User: An arginine stands out among the helical leucines and aromatics at a site on my target, a bacterial acyltransferase. I have a 71-residue minibinder for that site.

Target: MKNIGYFGAKLLYKLKSNDKEVISRYFRSSGMKIGGGCNICCNIMTSEPYLISIGDNVTIAGNVTFVTHDNSISKIDTRYANLFGYVEIGNNCFLGQNVTVLYGVTLANNIIVASGSVVCNSFNEENIIIGGNPAKKIGNWNSLEVKGKCYAMKKREAFEAAENKEYRKFIKRKKM

Starting binder: SLTLDDIKAVTDEDLMELSASVARMARNPGDVDEEFYRDMKALLDFVKAVKENPGDEKHLEELLRRLIAGR

Predicted complex (target, then binder):
């Protein structure tokens, strides 16, 4: 059952003028609970899609992994097969590229997960930024707004840069 | 936008996966969004038509237009 239909969903996505709801409908049809307005940019593969719940307006970047079970306990004691857990993502969250979310994790609303993070614990505080392996709180949304403004590109500027393929006049360099 | 070139690039393995997915949806009608199933079935039928007769582009462009329109 792994990749059955995801390829087709991607073609249908293109057919529907890159309508992101097509991708959400695909994952809902596999058994995941997914709210409205989501942007899921990778194939979420799991044997237990019914353990995944994603709220409204969530963005999931590339190469994100949701770990719904873990067989490692069987190496310690052969009487046990797996650790299982729900993965629950609140509303208006952002999961960066290469994020891993472990079984049993619940994220509250308005959480940004930095790229490359491994989320081993639940976070019930809203409007935070978490990151690292294991992921910890590393900031608040206000701090991203302040720090990020010099790198930010407004929607109109981003559209123009894409149309003209001239990103350099809009993009800042990070400090060394 | 989906183009005929996108469809012509579909491998036989991808076509088999698409066909299997549509068949599973047909066997489990209560588990699948009806509109999503219809769209996937129409897409499958179009991919098959392109793979079987890739040279008749005028006919295939008409089929693509109908698919986009939802007819």
């Amino acid at each position: 059952m792994k990749n059955i239909g995801y390829f087709g969903a991607k073609l249908l996505y293109k057919l529907k003028s890159n309508d992101k709801e097509v991708i959400s409908r695909y994952f809902r049809s596999s058994g995941m609970k997914i709210g409205g307005g989501c942007n899921i940019c990778c194939n979420i593969m799991t044997s237990e899609p019914y353990l995944i719940s994603i709220g409204d307006n969530v963005t999931i970047a590339g190469n994100v992994t949701f770990v719904t079970h873990d067989n490692s306990i069987s190496k310690i004691d052969t009487r046990y097969a797996n650790l299982f857990g729900y993965v629950e993502i609140g509303n208006n969250c952002f999961l960066g590229q290469n994020v891993t979310v472990l079984y049993g994790v619940t994220l509250a609303n308005n959480i940004i997960v930095a790229s490359g993070s491994v989320v081993c614990n639940s976070f019930n505080e809203e409007n935070i930024i978490i990151g690292g392996n294991p992921a910890k709180k590393i900031g608040n949304w206000n701090s991203l707004e302040v720090k990020g403004k010099c790198y930010a590109m407004k929607k109109r500027e981003a559209f123009e840069a894409a149309e003209n393929k001239e990103y350099r006049k809009f993009i800042k360099r990070k400090k060394m | 936008s989906l183009t005929l070139d996108d469809i012509k690039a579909v491998t036989d393995e991808d076509l088999m996966e698409l066909s299997a997915s549509v068949a599973r949806m047909a066997r489990n009608p209560g588990d699948v969004d009806e509109e999503f199933y219809r769209d996937m079935k129409a897409l499958l039928d179009f991919v098959k038509a392109v793979k079987e007769n890739p040279g008749d582009e005028k006919h295939l462009e008409e089929l693509l237009r109908r698919l986009i329109a939802g007819r």

Where does it sit?

Model: Its helices and loops lie along the target from Phe7 to Tyr26, a stretch that includes that arginine, Arg25. Every structure and outcome here is a prediction, with no measurement behind it. Each mutant is built on the incumbent, the best design so far, and compared with it.

User: Hypothetically, would aspartate 14 to glutamate, in the binder's second helix, make binding worse or better?

Model: Better, by prediction. Asp14 rests against the target's Phe7, and so does Glu14. The extra methylene may fit the ring more comfortably, though the contacts show no difference. This mutant becomes the incumbent.

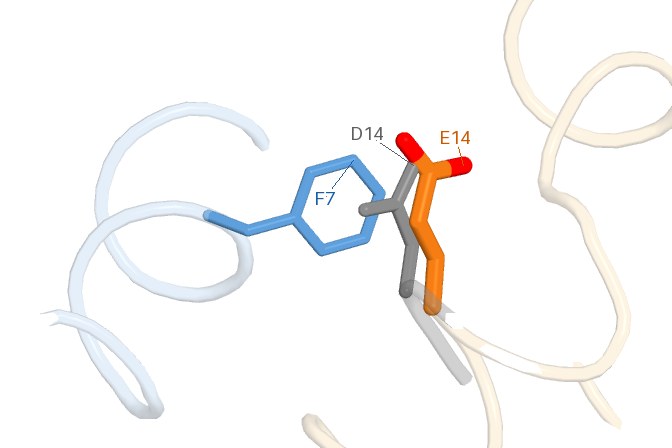
Aspartate 14 to glutamate beside the target's Phe7, with the old side chain gray, the new one orange and target residues blue. Dashes in these pictures mark polar contacts in a single prediction; the text goes by what most predictions agree on, which may be fewer bonds.

User: How would leucine 18 to phenylalanine, a turn further along, change the interaction?

Model: It is predicted to strengthen it greatly. Leu18 only grazes the target's Gly8, whereas Phe18 settles against Gly8 and Leu11. Glycine leaves a bare patch on a helix, which a broad ring plausibly covers well. The binder's Asp33 also recovers the salt bridge to the target's Arg25 seen in the starting design. Phe18 is carried forward.

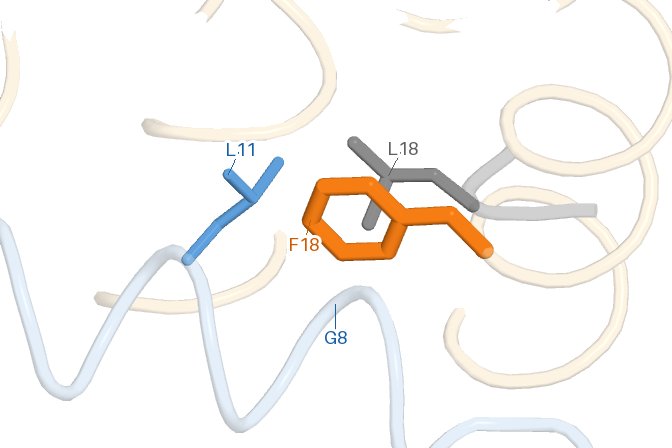
Leucine 18 to phenylalanine, with the target's Gly8 and Leu11.

User: If we swap glutamate 17 to aspartate on that helix, does the binder hold on any differently?

Model: Not really; predicted binding is about the same. Either acid leans on the target's Ile4, so the shorter one appears to reach far enough. The incumbent keeps Glu17.

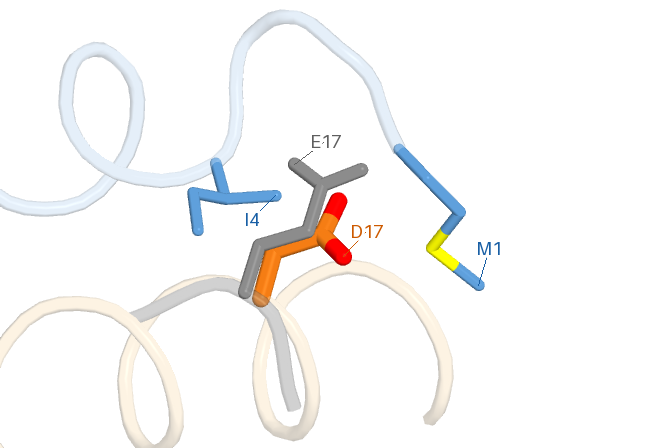
Glutamate 17 to aspartate, with the target's Met1 and Ile4.

User: Relative to the incumbent, is glutamate 35 to arginine, in the third helix, a tighter or looser binder?

Model: Much looser, as modelled. Glu35 forms a salt bridge with the target's Arg25, and the mutation puts a positive charge next to that arginine instead. The binder's Asp33 loses its bridge too. Repulsion probably upsets the whole charged cluster, so Glu35 stays.

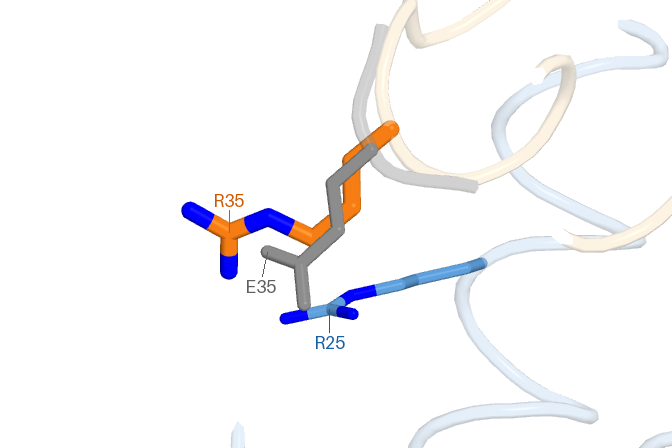
Glutamate 35 to arginine, with the target's Arg25.

User: Gain, loss or no change from aspartate 33 to asparagine, in the loop before that helix?

Model: A large predicted loss. Asp33 pairs with the target's Arg25, and asparagine has a similar shape without the charge. The mutant cannot be placed reliably on the target, so its contacts are unknown, but the missing charge is a likely cause. Asp33 stays.

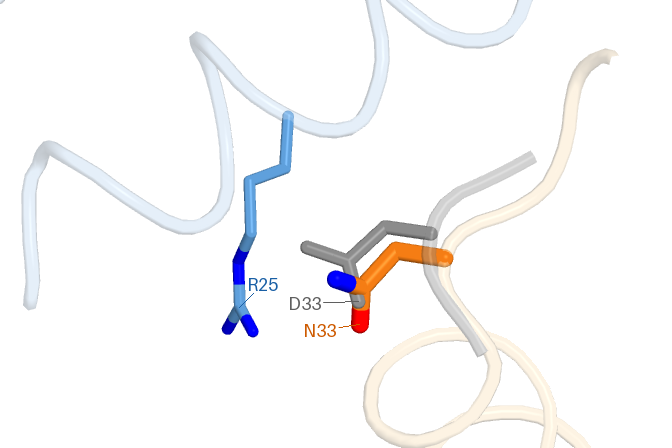
Aspartate 33 to asparagine, with the target's Arg25.

User: Would serine 21 to glycine, in the second helix, make this a worse or better binder?

Model: Better, the prediction says. Ser21 brushes the target's Gly5, and Gly21 lightly meets Ile4 and Gly5. The larger change is at the binder's Glu17, which now lies against the target's Gly5 and hydrogen bonds to the backbone of Gly5 and Tyr6. Removing the side chain seems to let the helix nestle closer. This is the new incumbent.

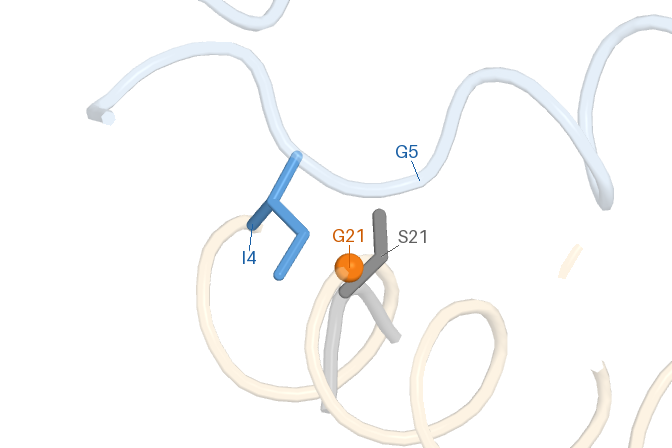
Serine 21 to glycine, with the target's Ile4 and Gly5.

User: With Gly21 in place, how would glutamate 17 to aspartate change the interaction?

Model: It likely wouldn't; computed binding is about level. Asp17 gives up the contact with the target's Ile4 and the hydrogen bond to Tyr6, but still touches Gly5 and bonds to its backbone. A carboxylate suits the exposed amides near the start of a helix, and this smaller foothold apparently suffices. Glu17 remains.

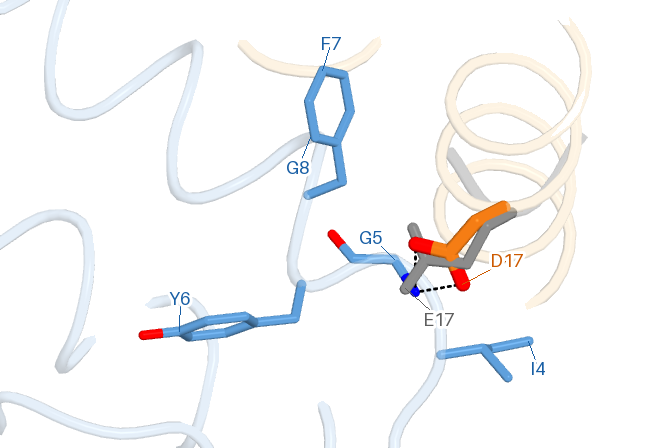
Glutamate 17 to aspartate, with the target's Ile4 through Gly8.

User: If we change phenylalanine 36 to lysine in the third helix, is the hold any different?

Model: Yes, it is predicted to lose much of its hold. Phe36 nestles among the target's Leu12, Arg25, Tyr26 and Ser29. No trustworthy arrangement emerges for the mutant, but lysine would presumably bring a charge into a largely nonpolar spot, beside an arginine of the same sign. Phe36 stays.

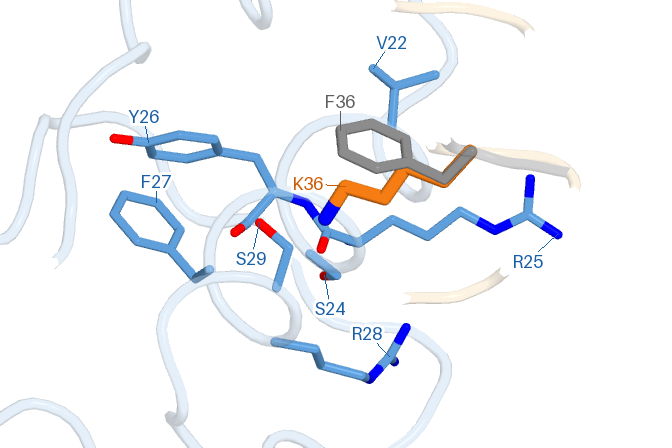
Phenylalanine 36 to lysine, with the mutant laid onto the earlier design's pose near the target's Val22, Arg25, Tyr26 and Ser29.

User: Is aspartate 33 to asparagine tighter or looser when made on the Gly21 incumbent?

Model: Far looser in the prediction. Asn33 has no lasting contact with the target, and the binder shifts. Its Glu17 leaves the target's Gly5 and Tyr6, while its Ser1 bonds to the target's Asn18, and its Leu2 and Asp6 make new contacts with the target's Lys14. These do not compensate, which suggests that the bridge to Arg25 helps position the whole binder. Asp33 is kept.

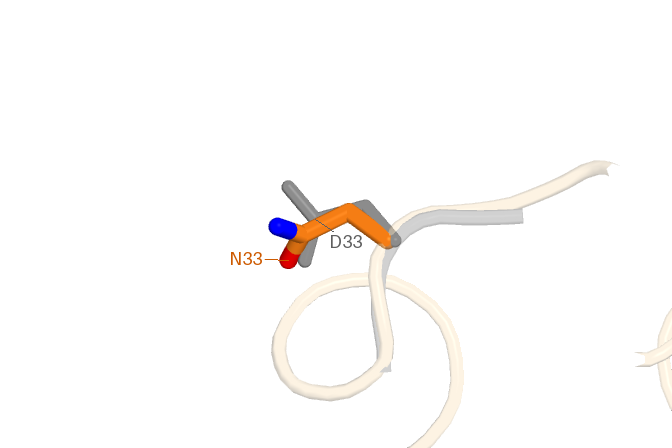
Aspartate 33 to asparagine, with the old binder laid onto the new pose and no target residue close enough to be drawn.

User: Gain, loss or no change from glycine 21 to alanine?

Model: A large loss is predicted. Like glycine, Ala21 only skims the target's Ile4 and Gly5, but the binder's Glu17 loses its hold on Gly5 and Tyr6. Alanine usually favors a helix more than glycine does, yet here even a methyl group seems to obstruct close approach, as serine presumably does. Gly21 stays.

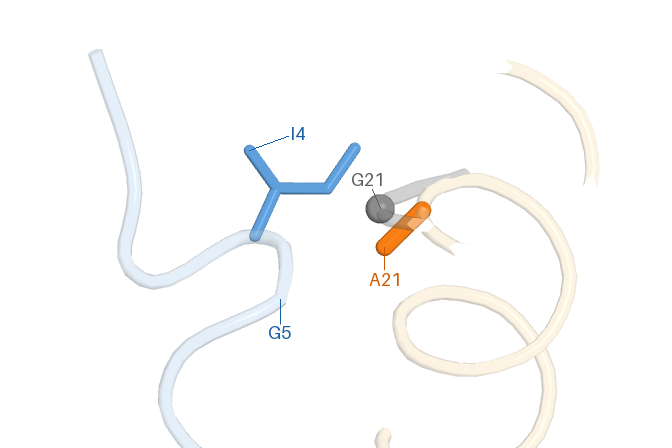
Glycine 21 to alanine, with the target's Ile4 and Gly5.

User: Hypothetically, is binding worse or better with leucine 43 to methionine, in the third helix?

Model: Worse, as computed. Leu43 touches the target's Leu11 and Leu12, while Met43 keeps only Leu11. The salt bridge from the binder's Asp6 to the target's Lys14 also goes. A branched side chain may span the neighboring leucines better than a flexible, straight one. Leu43 is retained.

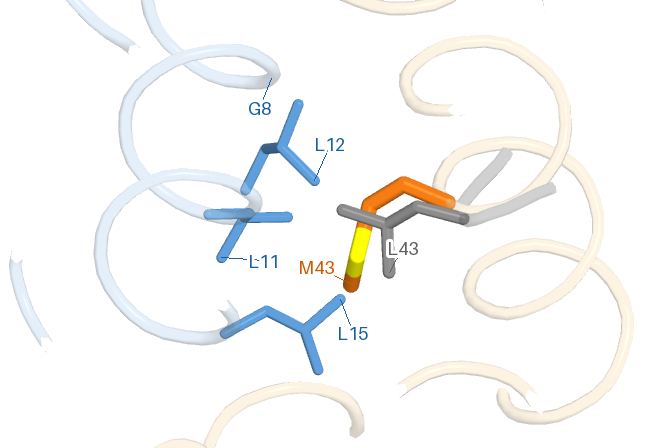
Leucine 43 to methionine, with the target's Gly8, Leu11, Leu12 and Leu15.

User: What would glutamate 17 to isoleucine do to the interaction?

Model: It is expected to weaken it. Ile17 still meets the target's Ile4, but loses Gly5 and cannot hydrogen bond to the backbone there or at Tyr6. Since aspartate is tolerated, the polar tip probably matters more than nonpolar contact. Glu17 stays.

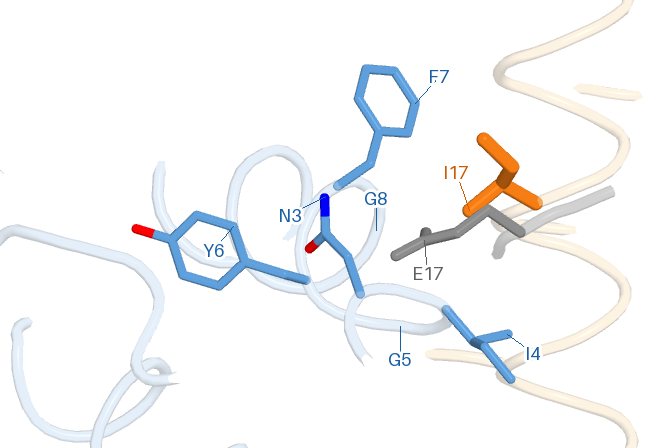
Glutamate 17 to isoleucine, with the target's Asn3 through Gly8.

User: If we swap isoleucine 7 to valine in the first helix, does the binder hold on differently?

Model: Not really, by prediction. Ile7 touches the target's Leu11, and the shorter Val7 makes no consistent contact, so that touch seems to contribute little. The incumbent keeps Ile7.

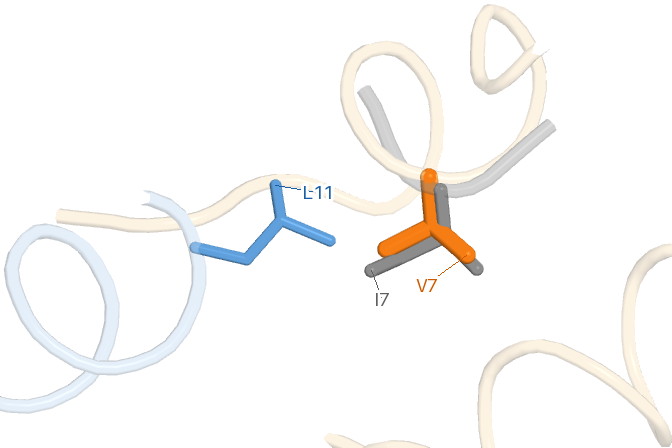
Isoleucine 7 to valine, with the target's Leu11.

User: Tighter or looser with phenylalanine 18 to alanine?

Model: Much looser, as modelled. Phe18 covers the target's Gly8, whereas Ala18 merely brushes Asn3 and Ile4. The binder's Glu17 comes away from the target's Gly5 and Tyr6, and a new contact between the binder's Asp39 and the target's Lys16 does not make up for it. The ring probably helps seat the second helix, and it stays.

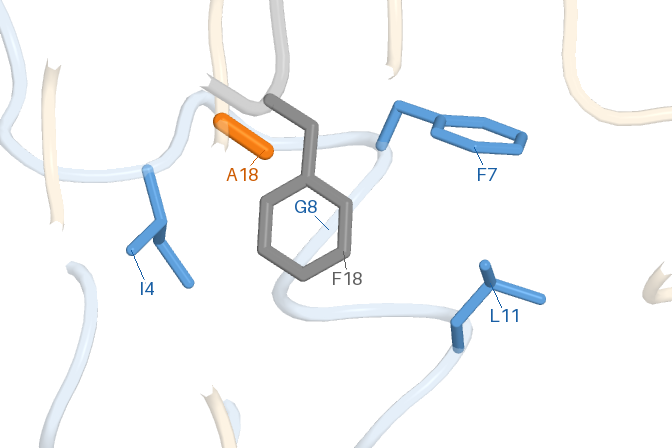
Phenylalanine 18 to alanine, with the target's Ile4, Phe7, Gly8 and Leu11.

User: Gain, loss or no change from phenylalanine 36 to isoleucine?

Model: A predicted loss, though milder than with lysine. Ile36 keeps the target's Leu12 and reaches Val22, but gives up Arg25, Tyr26 and Ser29. The binder's Asp33 gains a backbone hydrogen bond to the target's Ser29, while its Glu17 loses Gly5 and Tyr6. Nonpolar character seems to do part of the job, and the ring's breadth the rest. Phe36 remains.

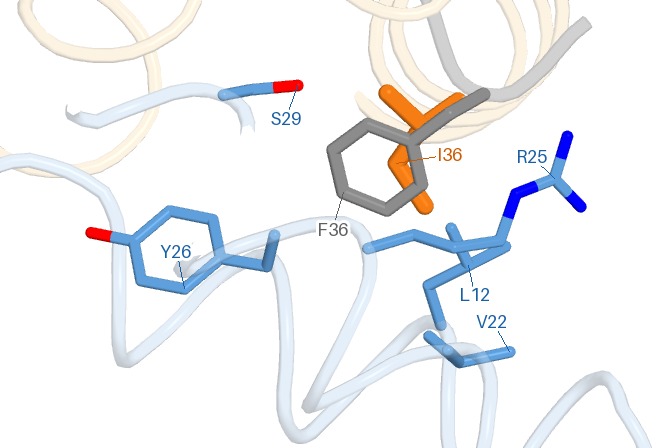
Phenylalanine 36 to isoleucine, with the target's Leu12, Val22, Arg25, Tyr26 and Ser29.

User: Would phenylalanine 18 to leucine make the current binder worse or better?

Model: Far worse, in the prediction. Leu18 hardly reaches the target's Gly8, and the binder's Glu17 again loses Gly5 and Tyr6. Gly21 evidently cannot make up for the missing ring, so Phe18 is kept.

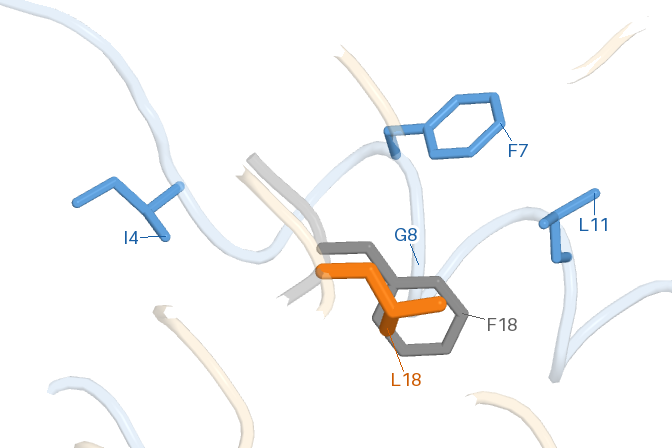
Phenylalanine 18 to leucine, with the target's Ile4, Phe7, Gly8 and Leu11.

User: Which design comes out best overall?

Model: The one combining aspartate 14 to glutamate, leucine 18 to phenylalanine and serine 21 to glycine. It is predicted to bind far better than the start, with a confidently modelled interface.

Final binder: SLTLDDIKAVTDEELMEFSAGVARMARNPGDVDEEFYRDMKALLDFVKAVKENPGDEKHLEELLRRLIAGR

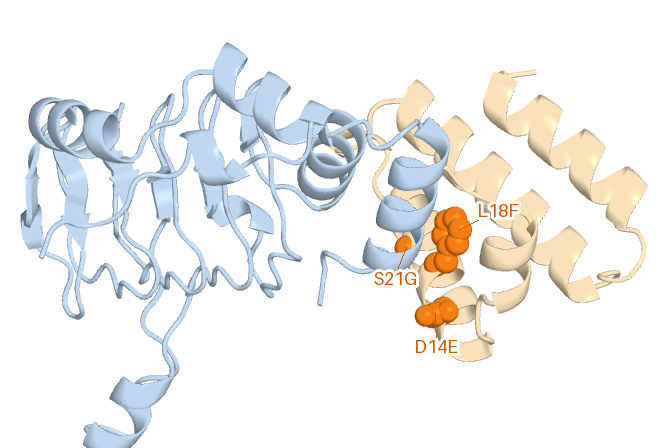
The final complex, with the target pale blue, the binder pale orange and side chains that differ from the start as orange spheres.

User: What does this target want from a binder?

Model: The predictions favor a close fit around the target's glycines: an aromatic ring at binder position 18 over Gly8, no side chain at 21 near Gly5, and either acid at 17 to meet the backbone. Glutamate is preferred to aspartate at 14, against the target's Phe7.

Around the target's Arg25, they favor acids at binder positions 33 and 35 and phenylalanine at 36. Leucine at 43 suits the target's Leu11 and Leu12, while position 7 tolerates valine. The binder's Leu2, Met40, Leu67 and Ile68 also cover the target's leucines, and its Asp6 and Asp39 pair with the target's Lys14 and Lys16, though no mutant tests these directly.

They disfavor positive charge at 35 or 36, neutralizing 33, replacing either ring with a smaller aliphatic side chain, a nonpolar residue at 17, methionine at 43, and even a methyl group at 21.